The target was ADP-ribosylation factor-like protein 16 from Emiliania huxleyi. Its site comprised a short helix, neighbouring strands and loops, and a histidine-rich segment near the N terminus. No experiments informed this work; all structures and effects on binding were predicted computationally.

Target sequence: MHMSRHSHDFLIVGPVGAGKTTLVRRLHALGARQRATSTTAAPPQPTVGTELLTLSRPSLTLLEVGGAMEPLWEGFLGHCRRGLLFVVDTSSACAVGAASVALLRLLSSEDPSNKRPLLLVLNQRDRLDALPEGIVRHLLRLDGMQETSRGRRISIHWTSGRSGDGVDGVLRWCVEELQRNPQASR

Starting minibinder, 93 residues: MKYRFFGYVENLNGITVEVEIKKSKNGKYELVFDRKTLTSKELKKVVSKLVEVVFEEEGKDAPVTLGYDPEEEKLIIYVKDKEMAERILRKLQ

The two are predicted to dock like this:
Amino acid sequence: MHMSRHSHDFLIVGPVGAGKTTLVRRLHALGARQRATSTTAAPPQPTVGTELLTLSRPSLTLLEVGGAMEPLWEGFLGHCRRGLLFVVDTSSACAVGAASVALLRLLSSEDPSNKRPLLLVLNQRDRLDALPEGIVRHLLRLDGMQETSRGRRISIHWTSGRSGDGVDGVLRWCVEELQRNPQASR
Amino acid sequence: MKYRFFGYVENLNGITVEVEIKKSKNGKYELVFDRKTLTSKELKKVVSKLVEVVFEEEGKDAPVTLGYDPEEEKLIIYVKDKEMAERILRKLQ
């Protein structure tokens, strides 16, 4: 495999309003606490662009691609070395349904011989608005995704956009995937 | 057809994409690529190349950002000055 410095460890995508930017900022804050530093970023772009997050402990990179860039997501797949994070707003059936379609399209565009581990980040922007887990799993049509994603490691983590609960689990997943080396033995 | 500075980007695997170099009011620059002229397969290839170039420049000395305007259907590279814009354009050709 050609190892390029133009690749990122993780790609973070998801529909507009799913909570990706908040997740990225919370991941940054978790990484920065190891150094006791505060970096107030420049004014956030609307979710129509990309943002690179670089952590130093552990050393990893995550590229956030905005929801409005959905037509472009598949162009980023070739620059993702370790895994894919897909963020879903679980506050309404419409949001989950749209996310299901977008995810299936993205996974279908992937090279069948190079299926990356997937983390579904099921984001509860407000506990009062969150759908039950069983309803979310049904609406995501995991059976169809399982057929398309056969042989892929799929993990699910629930997060709260309001409280930040669960974001540490997302970071742990990223660290665990970094410690795996599925492409070095081939 | 809009006429402005044409940059031919045939190095994008034989895909020709119209590019415009615009100066923002804050003195920064934008490379603007028209998505409307690309098929979905072409778009994937173009975006992959743009990501490669943007990341290469990000690692050198200055931030470079890739964006998308969904209303106008334009891909945008935000750069700090004209020299960086011209350097990126040369890498794409």

In the starting model, helix 1 of the binder laid L43, V47 and V51 along target P71, L72, G75, F76 and H79, while binder F55 and E56 met the N-terminal histidines. Binder L66 and Y68 on strand 4 and L75 on strand 5 extended the interface. This design served as the first lead, and each variant was built on and compared with the current lead.

F55Q, in helix 1 of the binder, was predicted to be deleterious. The phenylalanine ring had rested against target H6 and H8. With glutamine, the binder could not be placed reliably, so any replacement contacts were unknown. A long, flexible amide may have surrendered the ring's packing without settling into useful hydrogen bonds.

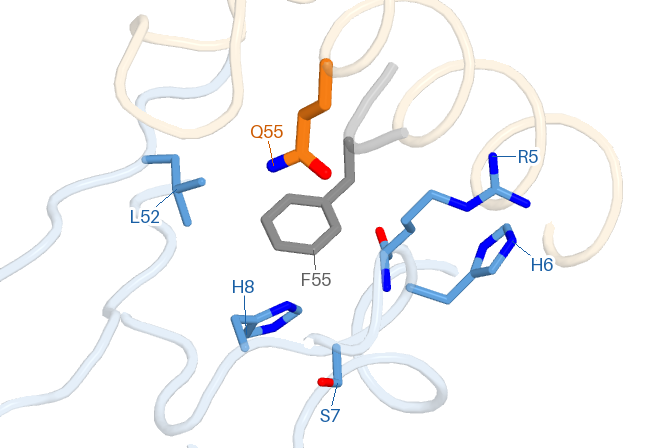
Binder mutation F55Q, with the old side chain in gray, the new one in orange, and target R5, H6, S7, H8 and L52 in blue. Only one of the repeated predictions is pictured each time, with dashes for its possible hydrogen bonds; only those that persist from model to model count as bonds in the text.

The L43A design ranked lower than the starting sequence. Binder L43, in helix 1, had covered target P71 and L72, and the variant gave no dependable binding mode. The lone methyl group of alanine was probably too short to reach across this nonpolar patch.

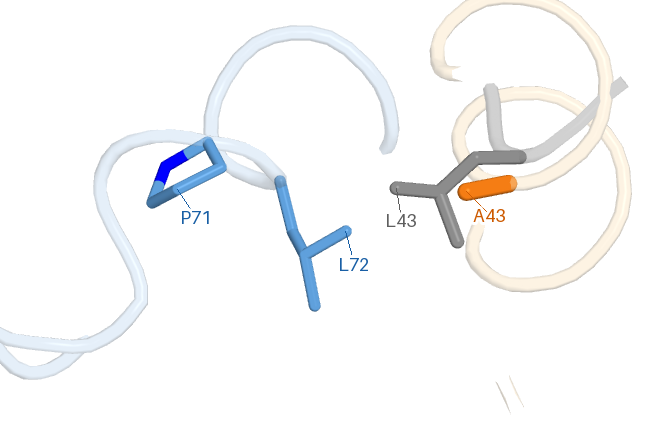
Binder mutation L43A beside target P71 and L72.

One helical turn along, V47Q was predicted to be deleterious. The binder's valine had fitted against target L72, G75 and F76, where glycine's lack of a side chain allows a close approach between helices. The variant's placement was uncertain, plausibly because a longer, polar side chain suited neither the space nor its hydrophobic lining.

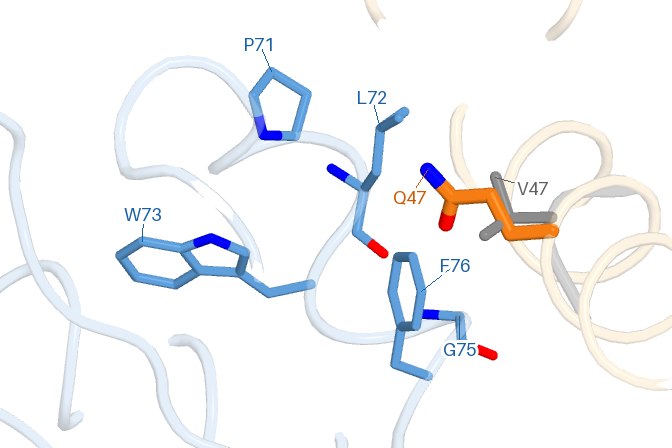
The V47Q variant laid onto the earlier design's pose, with target P71, L72, W73, G75 and F76.

F55N ranked higher and became the current lead. In place of the ring's packing against target H6 and H8, binder N55 formed hydrogen bonds with target S7 and H8 and lay against S7. Asparagine carries the same amide as glutamine on a chain one carbon shorter, so their opposite outcomes suggested that reach and fit mattered more than polarity alone.

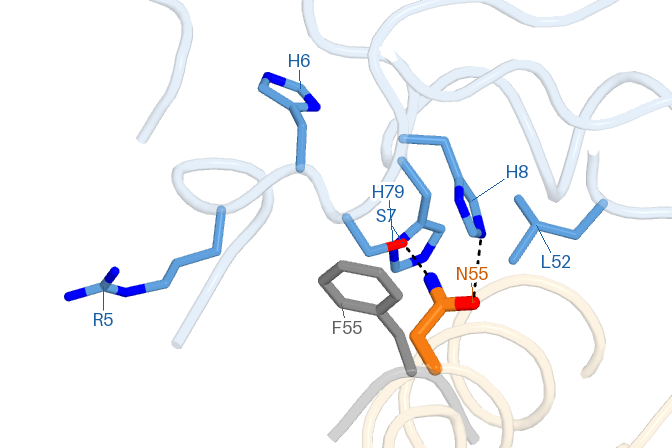
Binder mutation F55N among target R5, H6, S7, H8, L52 and H79.

The pair K44N+Y68E was predicted to be deleterious. Binder K44, in helix 1, had leaned on target E74 and hydrogen-bonded to the S109 backbone. In the current lead, binder Y68 shared a backbone hydrogen bond with target V48 and covered M69, P71 and L72. The variant docked differently: N44 bonded to the backbones of target S91, A93 and D129 and met L131, while E68 only grazed target C94. Replacing an aromatic ring with a charge may have disfavored the original site, although neither mutation was tested alone.

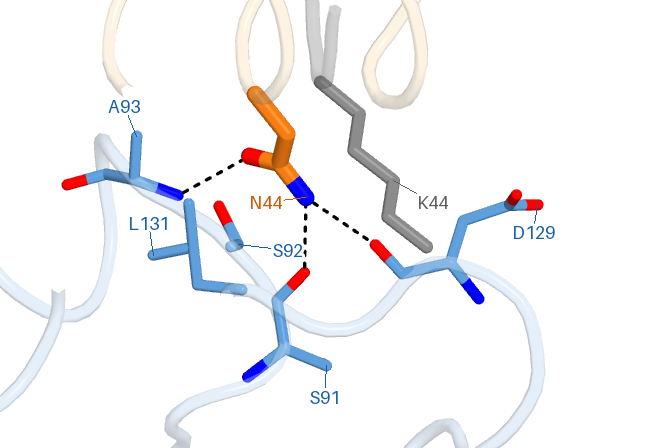
K44N with the old binder laid onto the new pose, near target S91, S92, A93, D129 and L131.

V51T+L66H ranked far lower than the current lead. Binder V51, in helix 1, had contacted target F76 and H79, while binder L66, on strand 4, also met F76 and paired its backbone with target T50. No reliable complex emerged. Both mutations brought polar groups to positions facing the same aromatic ring, a likely cost that could not be divided between them.

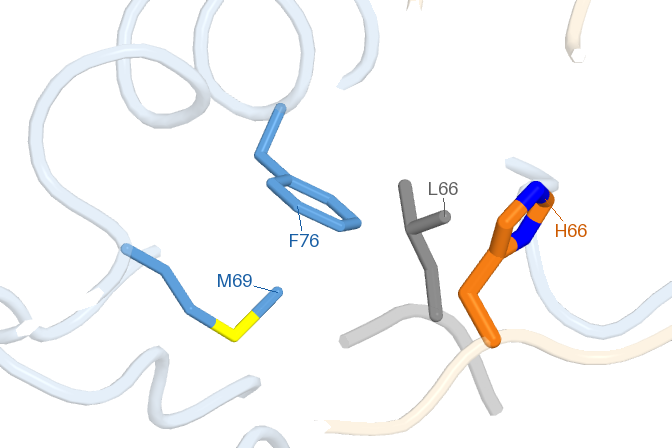
Binder mutation L66H next to target M69 and F76.

A strongly deleterious effect was predicted for V47S. Serine is smaller and more polar than the valine that had sat against target L72, G75 and F76, and the binder no longer had a well-defined position. Together with V47Q, this suggested that binder position 47 needed hydrophobic character, since both a short and a long polar replacement fared poorly.

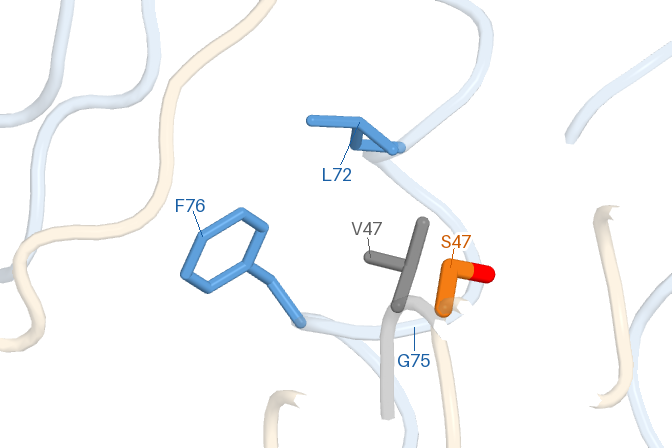
Binder mutation V47S facing target L72, G75 and F76.

The S48N+E58S design, with both mutations in helix 1, ranked lower. Binder S48 had hydrogen-bonded to target H79 through its backbone and its side chain, whereas binder E58 had only brushed target H8 and L52. The variant could not be docked with confidence. Disturbing the close serine–histidine fit with a larger amide was a plausible cause, but a contribution from E58S could not be excluded.

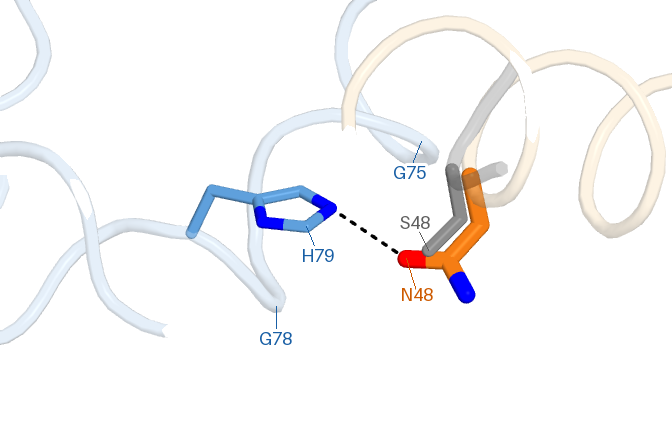
Binder mutation S48N near target G75, G78 and H79.

Y68Q+L75V was predicted to be strongly deleterious. Binder Y68 on strand 4 had spread over target M69, P71 and L72, and binder L75 on strand 5 had also touched L72. The variant lacked a credible bound arrangement. Removing the ring while shortening its neighbour probably left too little nonpolar surface against this patch, though this design alone did not separate the two effects.

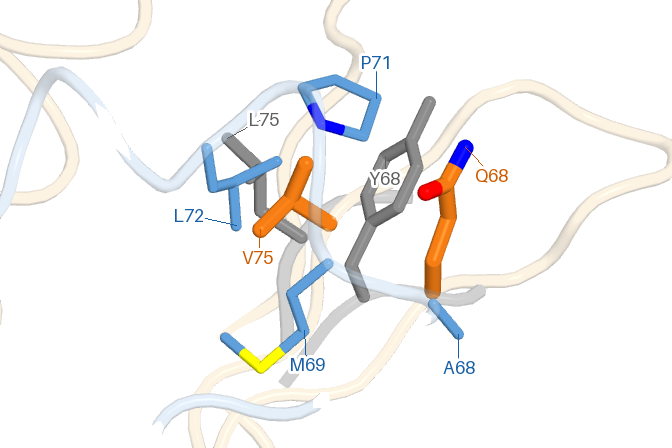
The Y68Q+L75V variant laid onto the earlier design's pose, with target A68, M69, P71 and L72.

N11Y, on strand 1 of the binder, was predicted to be neutral and was not retained. Neither asparagine nor tyrosine made a lasting contact with the target. Elsewhere, binder L43 gained packing with target L72, as did binder E56 with target H6. Binder N55 lost its hold on target S7, and binder L66 lost its backbone pairing with target T50. These gains and losses may have roughly cancelled.

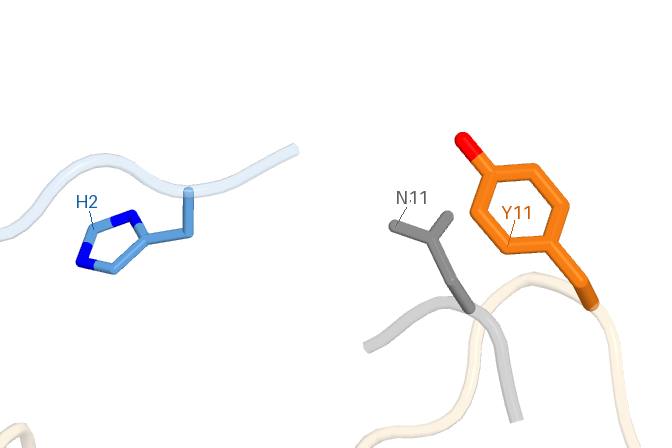
Binder mutation N11Y shown with target H2.

With T65L, in the binder loop preceding strand 4, the design ranked far lower. The threonine had made only a glancing contact with target T50, and the leucine variant had no trustworthy placement. So light a contact did not explain so large a drop. One possibility was that leucine disturbed the adjacent backbone pairing with the target strand.

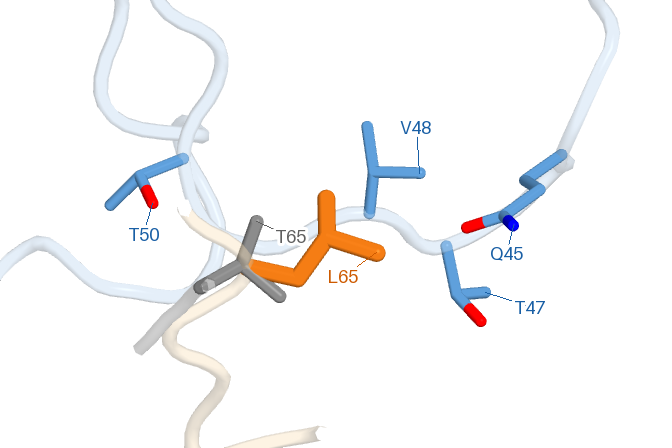
Binder mutation T65L alongside target Q45, T47, V48 and T50.

E10M, on strand 1, was predicted to be beneficial and joined F55N in the current lead. Binder position 10 had no persistent contact with the target before or after, but the binder shifted on the site. Its N55 left target S7 to lie against H6 and hydrogen-bond to that residue's backbone, and its E56 also came to rest on H6. The benefit appeared indirect, and the contacts did not reveal how methionine produced it.

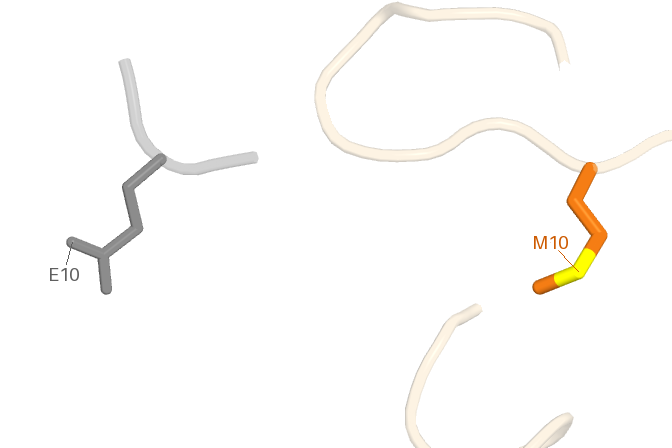
E10M with the old binder laid onto the new pose and no target residue close enough to be drawn.

The L75Y design ranked far lower than the current lead. Binder L75 had reached from strand 5 to target L72, a contact between two aliphatic side chains. With tyrosine, the modelled complex became unreliable. The larger, rigid ring and its hydroxyl may have been hard to accommodate where several binder side chains already converged on the same target leucine.

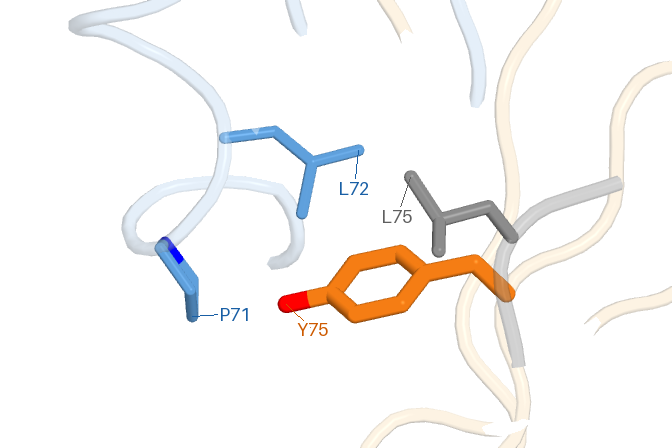
The L75Y variant laid onto the earlier design's pose, with target P71 and L72.

For E52Y+L75W, the predicted effect was strongly deleterious. Binder E52, in helix 1, had only skimmed target M3, H6 and H79, while binder L75 had packed against target L72. No convincing binding mode remained. Crowding by tryptophan would agree with the L75Y result, although the tyrosine at position 52 may also have contributed.

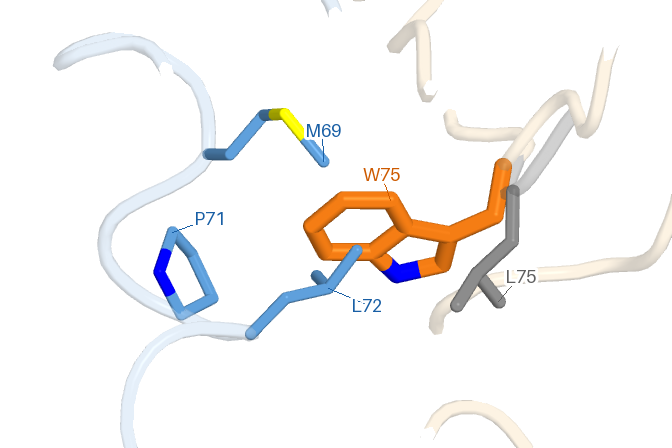
L75W, with the variant laid onto the earlier design's pose, beside target M69, P71 and L72.

E56D+L75V ranked higher, and both mutations were carried forward. In helix 1, binder E56 had rested on target H6, whereas the shorter D56 formed a salt bridge with target R5. On strand 5, valine preserved the contact with target L72. The design gave up a hydrogen bond from binder E58 to target H8 and the packing of binder L66 against target F76. The new charge pair may have outweighed these losses, but neither mutation was isolated. Because valine was tolerated here, Y68Q seemed the likelier liability in Y68Q+L75V, albeit in a different sequence background.

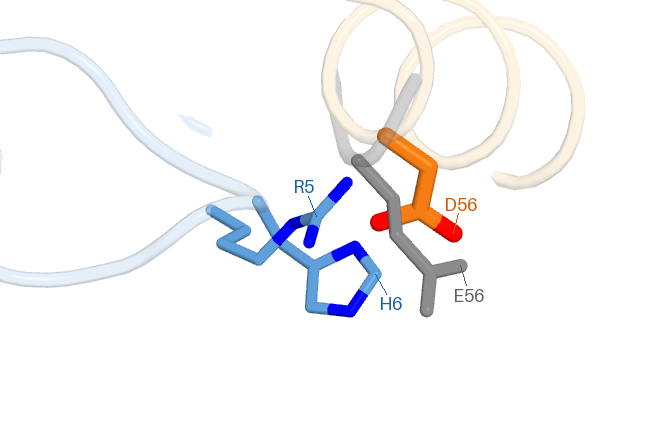
Binder mutation E56D next to target R5 and H6.

N55I was predicted to be beneficial and was adopted into the current lead. Binder N55 had both touched target H6 and hydrogen-bonded to its backbone; isoleucine kept only the packing. A hydrogen bond from this side chain was therefore apparently dispensable. Asparagine had outranked phenylalanine whereas glutamine had not, so the series suggested a preference for a compact residue, with isoleucine perhaps offering a better nonpolar fit against the histidine.

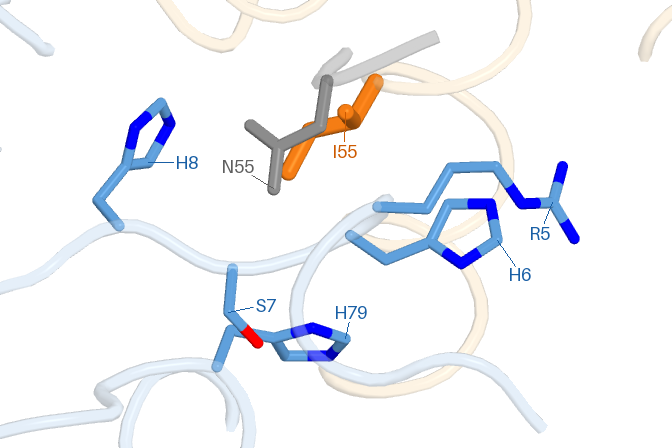
Binder mutation N55I among target R5, H6, S7, H8 and H79.

The best design overall was E10M+F55I+E56D+L75V relative to the starting sequence. It ranked far higher than the start, and its interface was predicted with confidence.

Final sequence: MKYRFFGYVMNLNGITVEVEIKKSKNGKYELVFDRKTLTSKELKKVVSKLVEVVIDEEGKDAPVTLGYDPEEEKVIIYVKDKEMAERILRKLQ

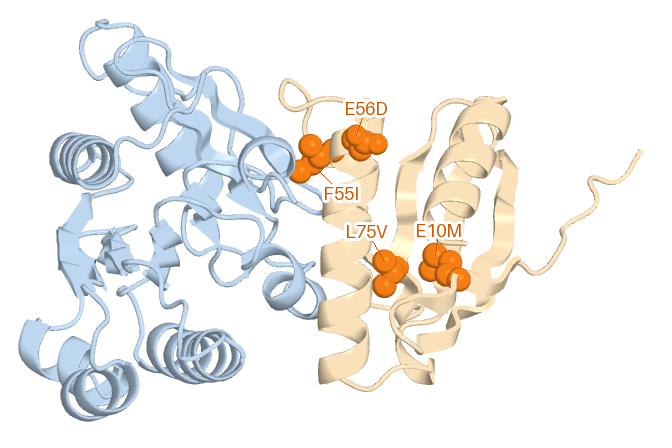
The whole final complex, with the target in pale blue, the binder in pale orange, and side chains that differ from the start as orange spheres.

Taken together, the predictions favored a binder that covered target M69, P71, L72, G75 and F76 with closely fitting hydrophobic side chains. On the binder, that meant leucine at position 43, valines at 47 and 51, tyrosine at 68, and a modest aliphatic residue, valine or leucine, at 75. Single mutations supported the roles of positions 43, 47 and 75, whereas the evidence for 51 and 68 came only from pairs. Polar contacts bordered this patch, with binder K44 bonding to the target S109 backbone and binder S48 to target H79. In the final model, binder V64 made a backbone hydrogen bond to target T50 and met L63 and F76, much as binder L66 had engaged T50 and F76 at the start.

Near the target's N terminus, the predictions favored a compact residue at binder position 55, best of all isoleucine, which joined binder E52 against target H6. Binder M10 and D56 also belonged to the best design, but M10 made no steady contact and the D56 salt bridge was not among the final contacts, so their roles were less certain. The changes to avoid were alanine at binder position 43, polar residues at 47, leucine at 65 and large aromatic rings at 75, and probably also polar replacements at 51, 66 and 68.